The target is 7,8-dihydroneopterin aldolase from the PVC group.

Target sequence: MESKMDRIFIVDLKVMSLIGVYPEERESPQPLLINVALSCDLHAAGQSDVLEDTIDYHQLERSIVALVEESQVELLEVLAEQIAVLGLADMRVKEVVVRIEKTGALDASRAAAVEVIREQR

Starting nanobody, numbered sequentially along the chain: QVQLVESGGGLVQPRGSLRLSCAASGFKSRIIVVSWYRQAPGKEREMVSTIFLIDGSTNYSDSVKGRFTISRDNAKNTVYLHMNSLKPEDTAVYYCNALDSGGLPWGQGTQVTVSS

A model of the two together, with the target as the first chain:
Amino acid sequence: MESKMDRIFIVDLKVMSLIGVYPEERESPQPLLINVALSCDLHAAGQSDVLEDTIDYHQLERSIVALVEESQVELLEVLAEQIAVLGLADMRVKEVVVRIEKTGALDASRAAAVEVIREQR
Amino acid sequence: QVQLVESGGGLVQPRGSLRLSCAASGFKSRIIVVSWYRQAPGKEREMVSTIFLIDGSTNYSDSVKGRFTISRDNAKNTVYLHMNSLKPEDTAVYYCNALDSGGLPWGQGTQVTVSS
Repeated sequence: MESKMDRIFIVDLKVMSLIGVYPEERESPQPLLINVALSCDLHAAGQSDVLEDTIDYHQLERSIVALVEESQVELLEVLAEQIAVLGLADMRVKEVVVRIEKTGALDASRAAAVEVIREQR
Repeated sequence: QVQLVESGGGLVQPRGSLRLSCAASGFKSRIIVVSWYRQAPGKEREMVSTIFLIDGSTNYSDSVKGRFTISRDNAKNTVYLHMNSLKPEDTAVYYCNALDSGGLPWGQGTQVTVSS
């Protein structure tokens, strides 16, 4: 289904995080693969060519990396909520989709993953 | 332990100014984003302003843009909300909060009252 709102993506952000409930997971960081989609109006920036009219996705990426690298939460769901809060911290973002894949988590699958969808209030 | 403490509220006349402080203490890791929120009686808490501490970039709600400025003092580990041209509708309890590992509960806030 075609979206009615423009989006900005952070695609395949790879970062190491302490994540999971098992004792060995609390001792060593694991790779996570993160995808973020931000729904926001890009028309103004497309006309003006001015950074202030769009979302600074480089700043957002840096903020996500800092959050995740220092995280000690156990559940992917908690981390996804926190990343969604970062995406919505710019009030121009109407909706954020955060997908996190834990690529080493399962024996017979490529990854375990969560995806959260949150709207601006 | 880990906390963010709001201060600087008070009673002020319309078109007056006030500076709120959000002091952080006890944090083991850096704070990534600090937001100011406000809640007027009978209304939902709403975000007012945000500062991203990675690069100092900011944003504001339409209701305060041009009148409020969020800033930081890294040496004091404090974020400020400079409020100018205050209006009666700015009357609310103001809260700051930070995204950090583990999440923080809301504090007591600081009351701002703009008299008529």

Every structure and binding outcome here is predicted rather than measured.

## I54F

The binder's Ile54, in CDR2, rests against target Arg62 and Ser63. Swapping it for phenylalanine brings a large loss in predicted affinity. The ring meets target Ser63, Ala66 and Leu86, the pose shifts, and the binder's Arg30 loses its salt bridge to target Glu70. The ring may be too bulky here.

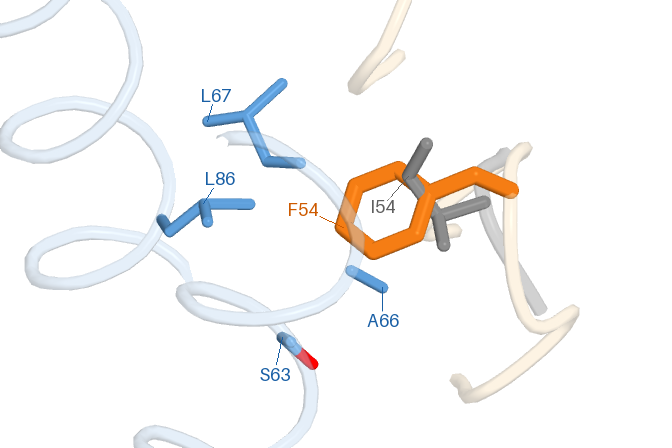
I54F near target Ser63, Ala66 and Leu86, with the old binder overlaid on the new pose (old side chain gray, new orange, target blue). Dashes in these pictures mark polar contacts in a single prediction; the text counts only contacts that most of the models share.

## L99G+D100G

In CDR3, Leu99 touches target Leu67, Gln82 and Leu86, while Asp100's backbone hydrogen-bonds to that glutamine. Relative to the starting design, the double glycine mutant is predicted to bind far worse. No reliable pose emerges. Lost hydrophobic contact and a floppier loop could both contribute.

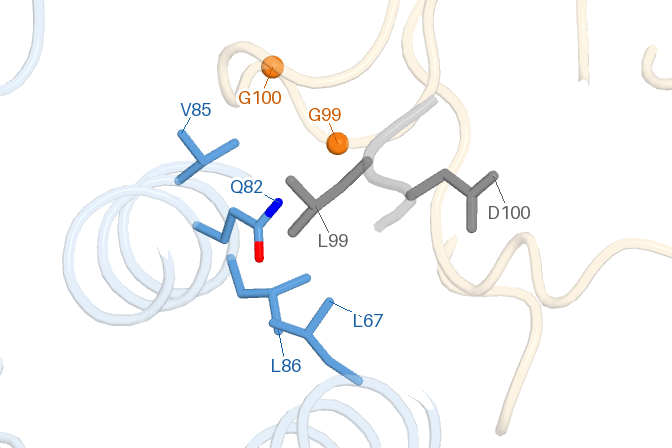
L99G+D100G overlaid on the earlier pose, beside target Leu67, Gln82, Val85 and Leu86.

## S101A

Ser101 in CDR3 hydrogen-bonds to the backbone of target Glu70. In this model, alanine appears to improve binding, making this the working design. Ala101 nestles against target Glu70 and Ser71. Perhaps the hydrogen bond did not repay the cost of taking a hydroxyl out of water.

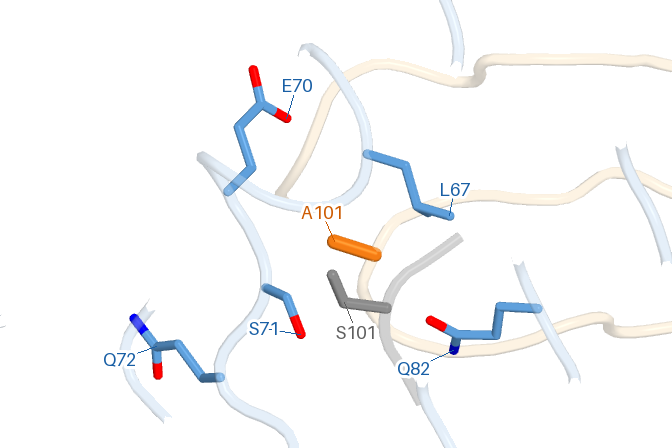
S101A beside target Glu70 and Ser71.

## I54F+L104I

The binder's Ile54 now touches target Gln59 and Arg62, and Leu104 in CDR3 touches target Val85. With both mutations in place, predicted binding falls sharply. Phe54 contacts target Arg62, Ser63 and Ala66, and Ile104 adds target Gln82, but the binder's Arg30 loses its backbone hydrogen bond. Given its effect alone, phenylalanine is the likelier culprit.

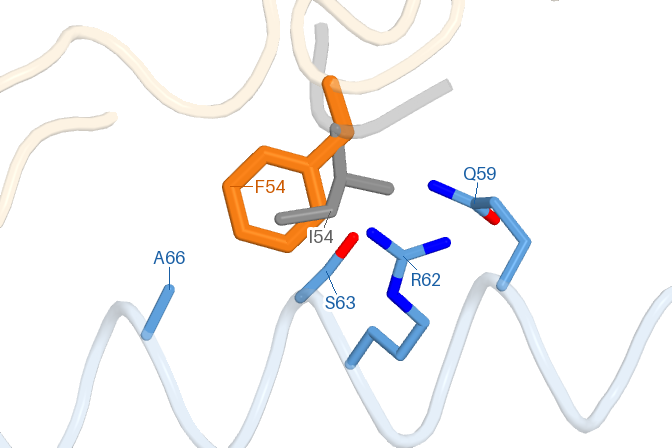
I54F beside target Arg62, Ser63 and Ala66.

## L104R

This mutant puts arginine where the binder's Leu104 meets target Val85. The complex is expected to be much looser than with the working design. Arg104 keeps that contact, but CDR1 loses contacts with target Glu70 and Leu86. The local contacts do not explain so large an effect.

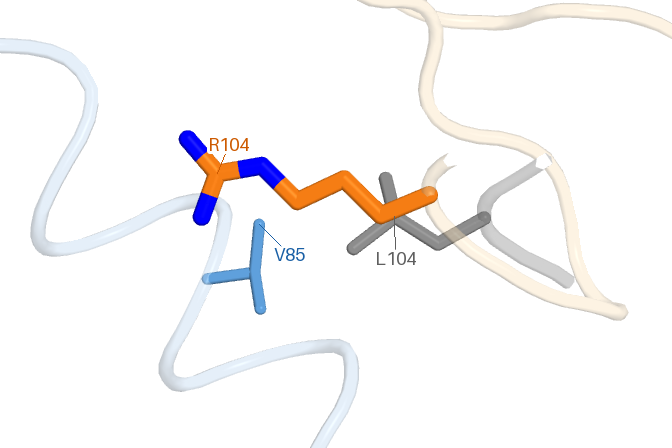
L104R beside target Val85.

## N59K+L99R

Asn59 in CDR2 hydrogen-bonds to target Asp90 and the Met91 backbone, while the binder's Leu99 covers target Leu67, Gln82, Val85 and Leu86. The predicted consequence of making both positive is a large loss. The binder adopts a different pose, with Lys59 barely engaged and Arg99 hydrogen-bonding to target Gln120 and the Leu88 backbone. Charge probably suits leucine's greasy patch poorly, though either mutation could be responsible.

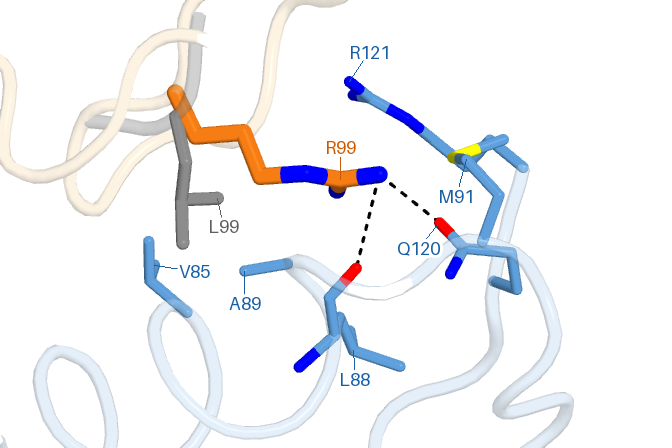
L99R near target Val85, Leu88 and Gln120, with the old binder overlaid on the new pose.

## V33L+S57H

Val33 in CDR1 touches target Leu86, and Ser57 in CDR2 only grazes target Gln59. Enlarging both gives a predicted affinity gain, and the pair joins the working design. Leu33 reaches target Ala89 as well as Leu86, His57 settles against target Gln59, and the binder's Phe52 gains target Ser63 and Leu86. Fuller packing seems to help, although neither mutation can take sole credit.

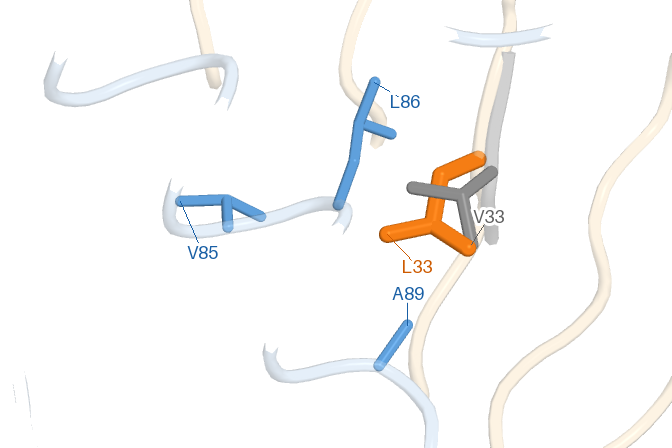
V33L beside target Val85, Leu86 and Ala89.

## I54L

The binder's Ile54 now leans on target Arg62. Relative to the working design, the leucine mutant is expected to bind about the same, so isoleucine stays. Leucine keeps the contact, suggesting that a similarly sized aliphatic chain fits where a ring struggles.

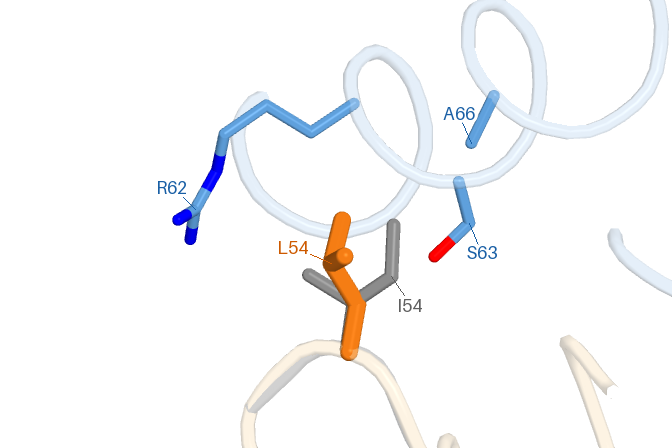
I54L beside target Arg62, Ser63 and Ala66.

## H57G+A101N

The binder's His57 contacts target Gln59, and its Ala101 contacts target Glu70 and Ser71. In this model, replacing them with glycine and asparagine appears to weaken binding. Gly57 hardly reaches its old partner, while Asn101 hydrogen-bonds to the target's Glu70 backbone. Lost histidine packing, renewed polarity at 101, or both may be the cause.

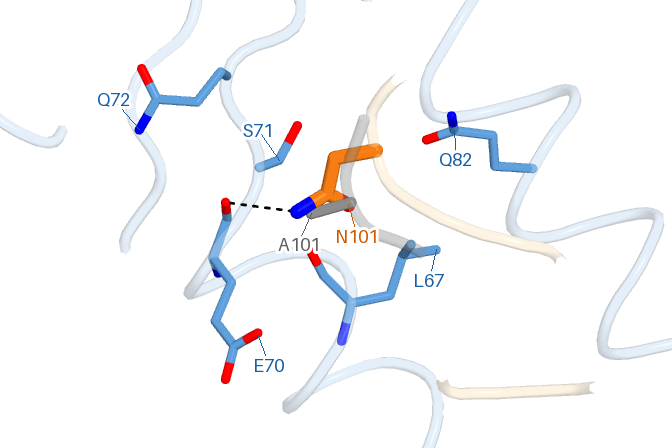
A101N beside target Glu70 and Ser71.

## D55E

Asp55 in CDR2 lies against target Gln59. With the longer glutamate in place, predicted binding stays about level, and the working design is unchanged. Glu55 adds a salt bridge to target Arg62, but the binder's Ile54 loses contact with that arginine, possibly cancelling the benefit.

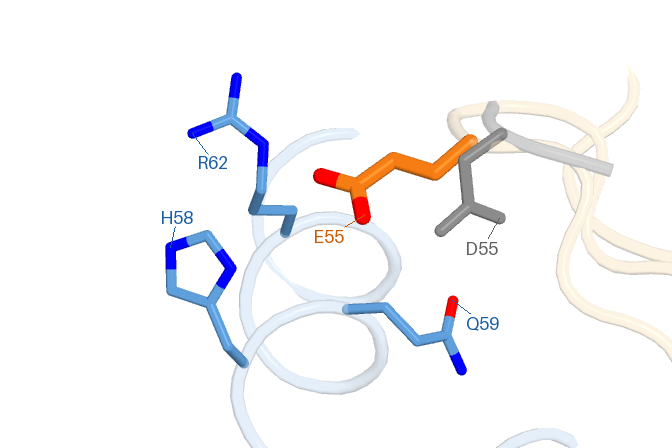
D55E beside target Gln59 and Arg62.

## S29A

Ser29 in CDR1 touches target Glu70. The complex with alanine here is predicted to be about as tight as before, so serine stays. Ala29 only brushes the glutamate, which suggests this contact contributes little.

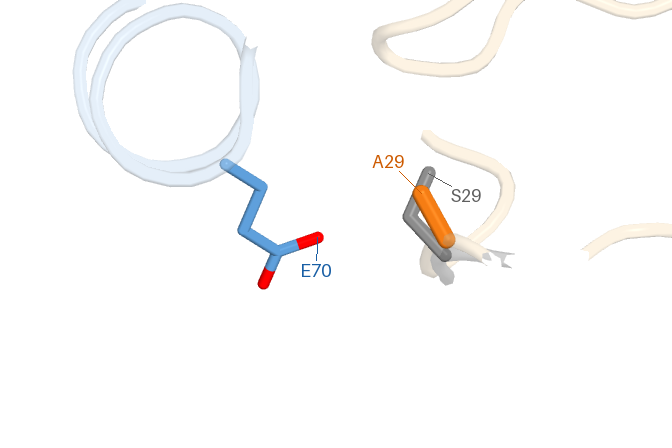
S29A beside target Glu70.

## S29Y+L99T

This mutant changes both the binder's Ser29, next to target Glu70, and its Leu99, on the patch around target Leu67 and Leu86. The computed result is a large loss of binding. The pose shifts, Tyr29 reaches target Val73 and Val78, and Thr99 retains only target Val85. Threonine may be too short and polar for the patch, though tyrosine could also drive the shift.

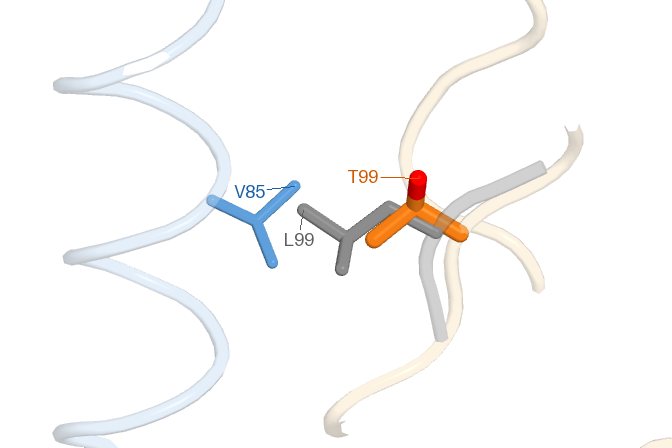
L99T beside target Val85, with the old binder overlaid on the new pose.

## R30K+D55S

The binder's Arg30 holds target Glu70 through a salt bridge and a backbone hydrogen bond, and its Asp55 touches target Gln59. Mutating both leaves predicted affinity roughly unchanged, and neither is kept. Lys30 has no stable partner, while Ser55 hydrogen-bonds to target Gln59. Either the salt bridge is dispensable or serine compensates.

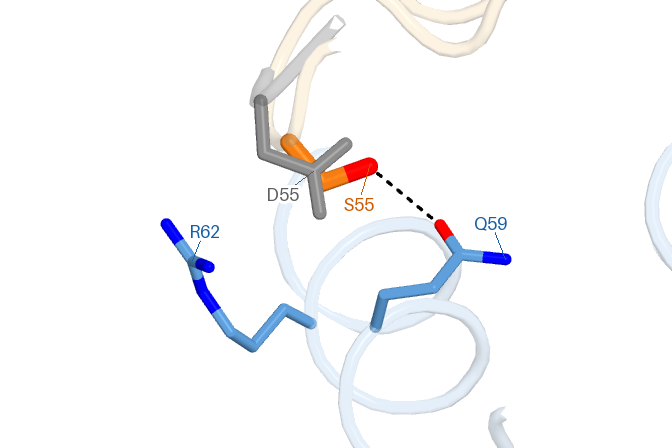
D55S beside target Gln59 and Arg62.

## D100S+L104N

In CDR3, Asp100 now only skims target Leu67 and Gln82, and Leu104 barely reaches target Val85. With serine and asparagine in place, predicted binding rises, and both enter the working design. The new residues remain just as peripheral, so contacts do not explain the gain. Removing a negative charge near the hydrophobic patch is one possibility.

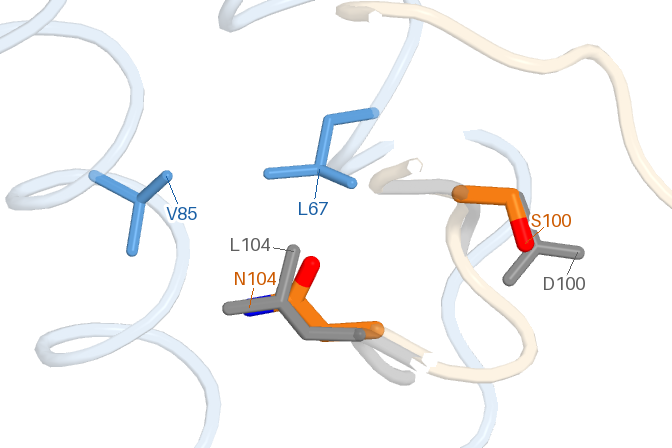
D100S+L104N near target Leu67 and Val85.

## S29A in the new background

The binder's Ser29 now makes only glancing contact with target Glu70. The complex bearing alanine is expected to be about as stable as the working design's, so serine remains. Ala29 sits against the glutamate and the binder's Ala101 regains target Ser71, but these contacts seem to count for little.

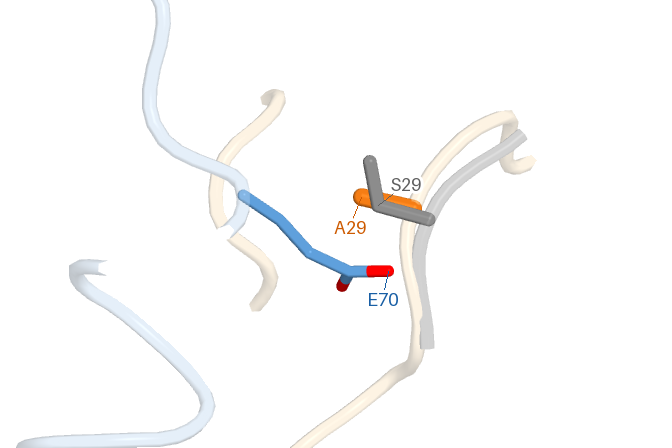
S29A next to target Glu70.

## R30K+L99E

The binder's Arg30 pairs with target Glu70, and its Leu99 still covers target Leu67, Gln82, Val85 and Leu86. Introducing lysine and glutamate carries a large predicted cost. The pose shifts, Lys30 is barely engaged, and Glu99 forms a salt bridge with target Arg121. Since R30K is tolerated alongside D55S, losing the leucine is the likelier cause.

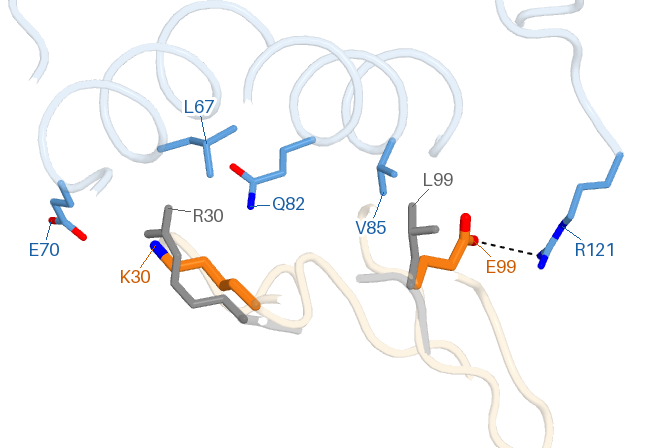
R30K+L99E near target Leu67, Glu70, Gln82 and Arg121, with the old binder overlaid on the new pose.

## F52R

Phe52 in CDR2 spans target Gln59, Ser63, Leu86 and Ala89. In this model, arginine appears to make the binder weaker. Of those partners it keeps only Gln59, and the binder's Ile54 and His57 lose contacts too. A flexible, charged chain probably cannot replace the ring's broad nonpolar face.

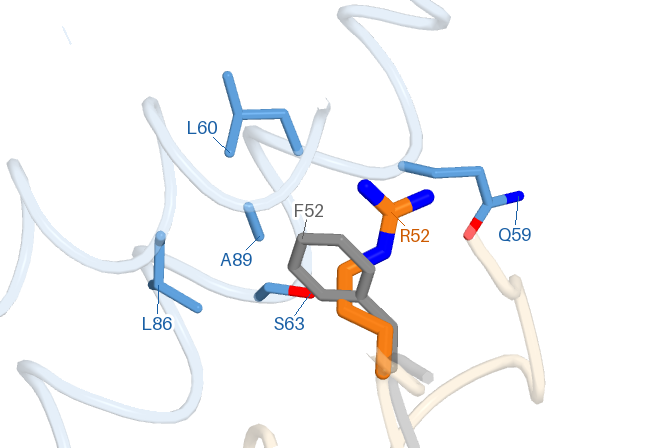
F52R among target Gln59, Ser63, Leu86 and Ala89.

## F52S+D55E

Here serine replaces that same ring, and glutamate replaces the binder's Asp55, now barely touching target Gln59 and Arg62. Relative to the working design, this mutant is predicted to bind worse. Ser52 hydrogen-bonds to target Gln59 and Glu55 forms a salt bridge with target Arg62. D55E alone is neutral in an earlier background, which points to the missing ring.

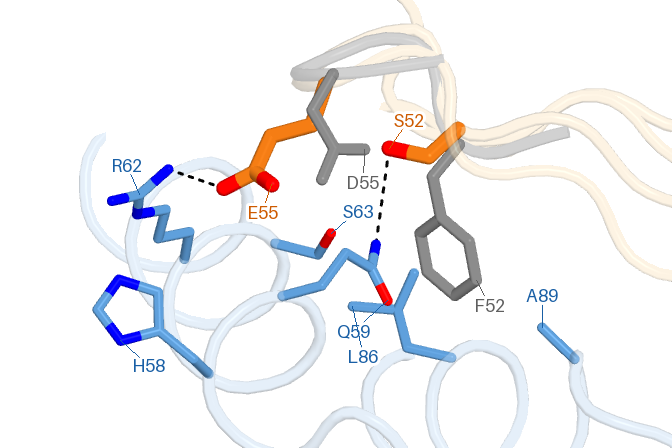
F52S+D55E near target Gln59, Arg62, Leu86 and Ala89.

## What this target wants

The best design overall carries V33L+S57H+D100S+S101A+L104N. It is predicted to bind far better than the start, with a confidently modelled interface.

Final sequence: QVQLVESGGGLVQPRGSLRLSCAASGFKSRIILVSWYRQAPGKEREMVSTIFLIDGHTNYSDSVKGRFTISRDNAKNTVYLHMNSLKPEDTAVYYCNALSAGGNPWGQGTQVTVSS

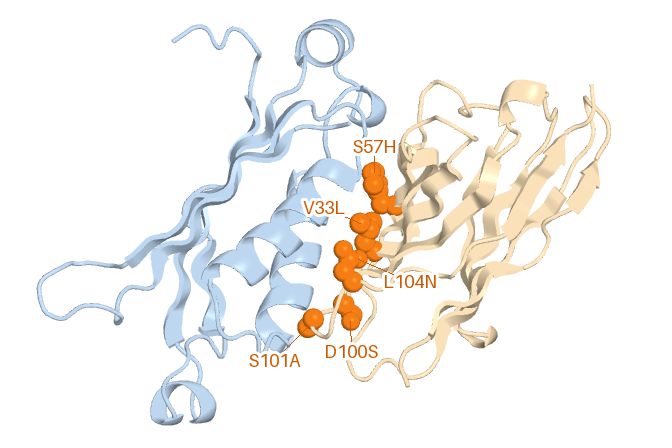
The final complex, with the target pale blue, the binder pale orange and the mutated side chains as orange spheres.

The predictions favor hydrophobic coverage of the target's helical surface around Leu67, Val85, Leu86 and Ala89. The binder supplies it with aliphatic Ile32, Leu33 and Leu99 and aromatic Phe52. Alongside these, its Thr50 and Asn59 hydrogen-bond to the target's Ala89 backbone, and its His57 rests on target Gln59.

Around that core, the models prefer a small nonpolar alanine at binder position 101, isoleucine or leucine at 54, and the neutral polar pair Ser100 and Asn104. Binder positions 29, 30 and 55 tolerate some modest changes, even at the cost of the salt bridge to target Glu70.

The predictions argue against phenylalanine at binder position 54, arginine at 104, and giving up Phe52 or Leu99. Every mutant lacking Leu99 is predicted to bind far worse, though each carries a second mutation. In none of these models does a new salt bridge or hydrogen bond make up for replacing either core residue.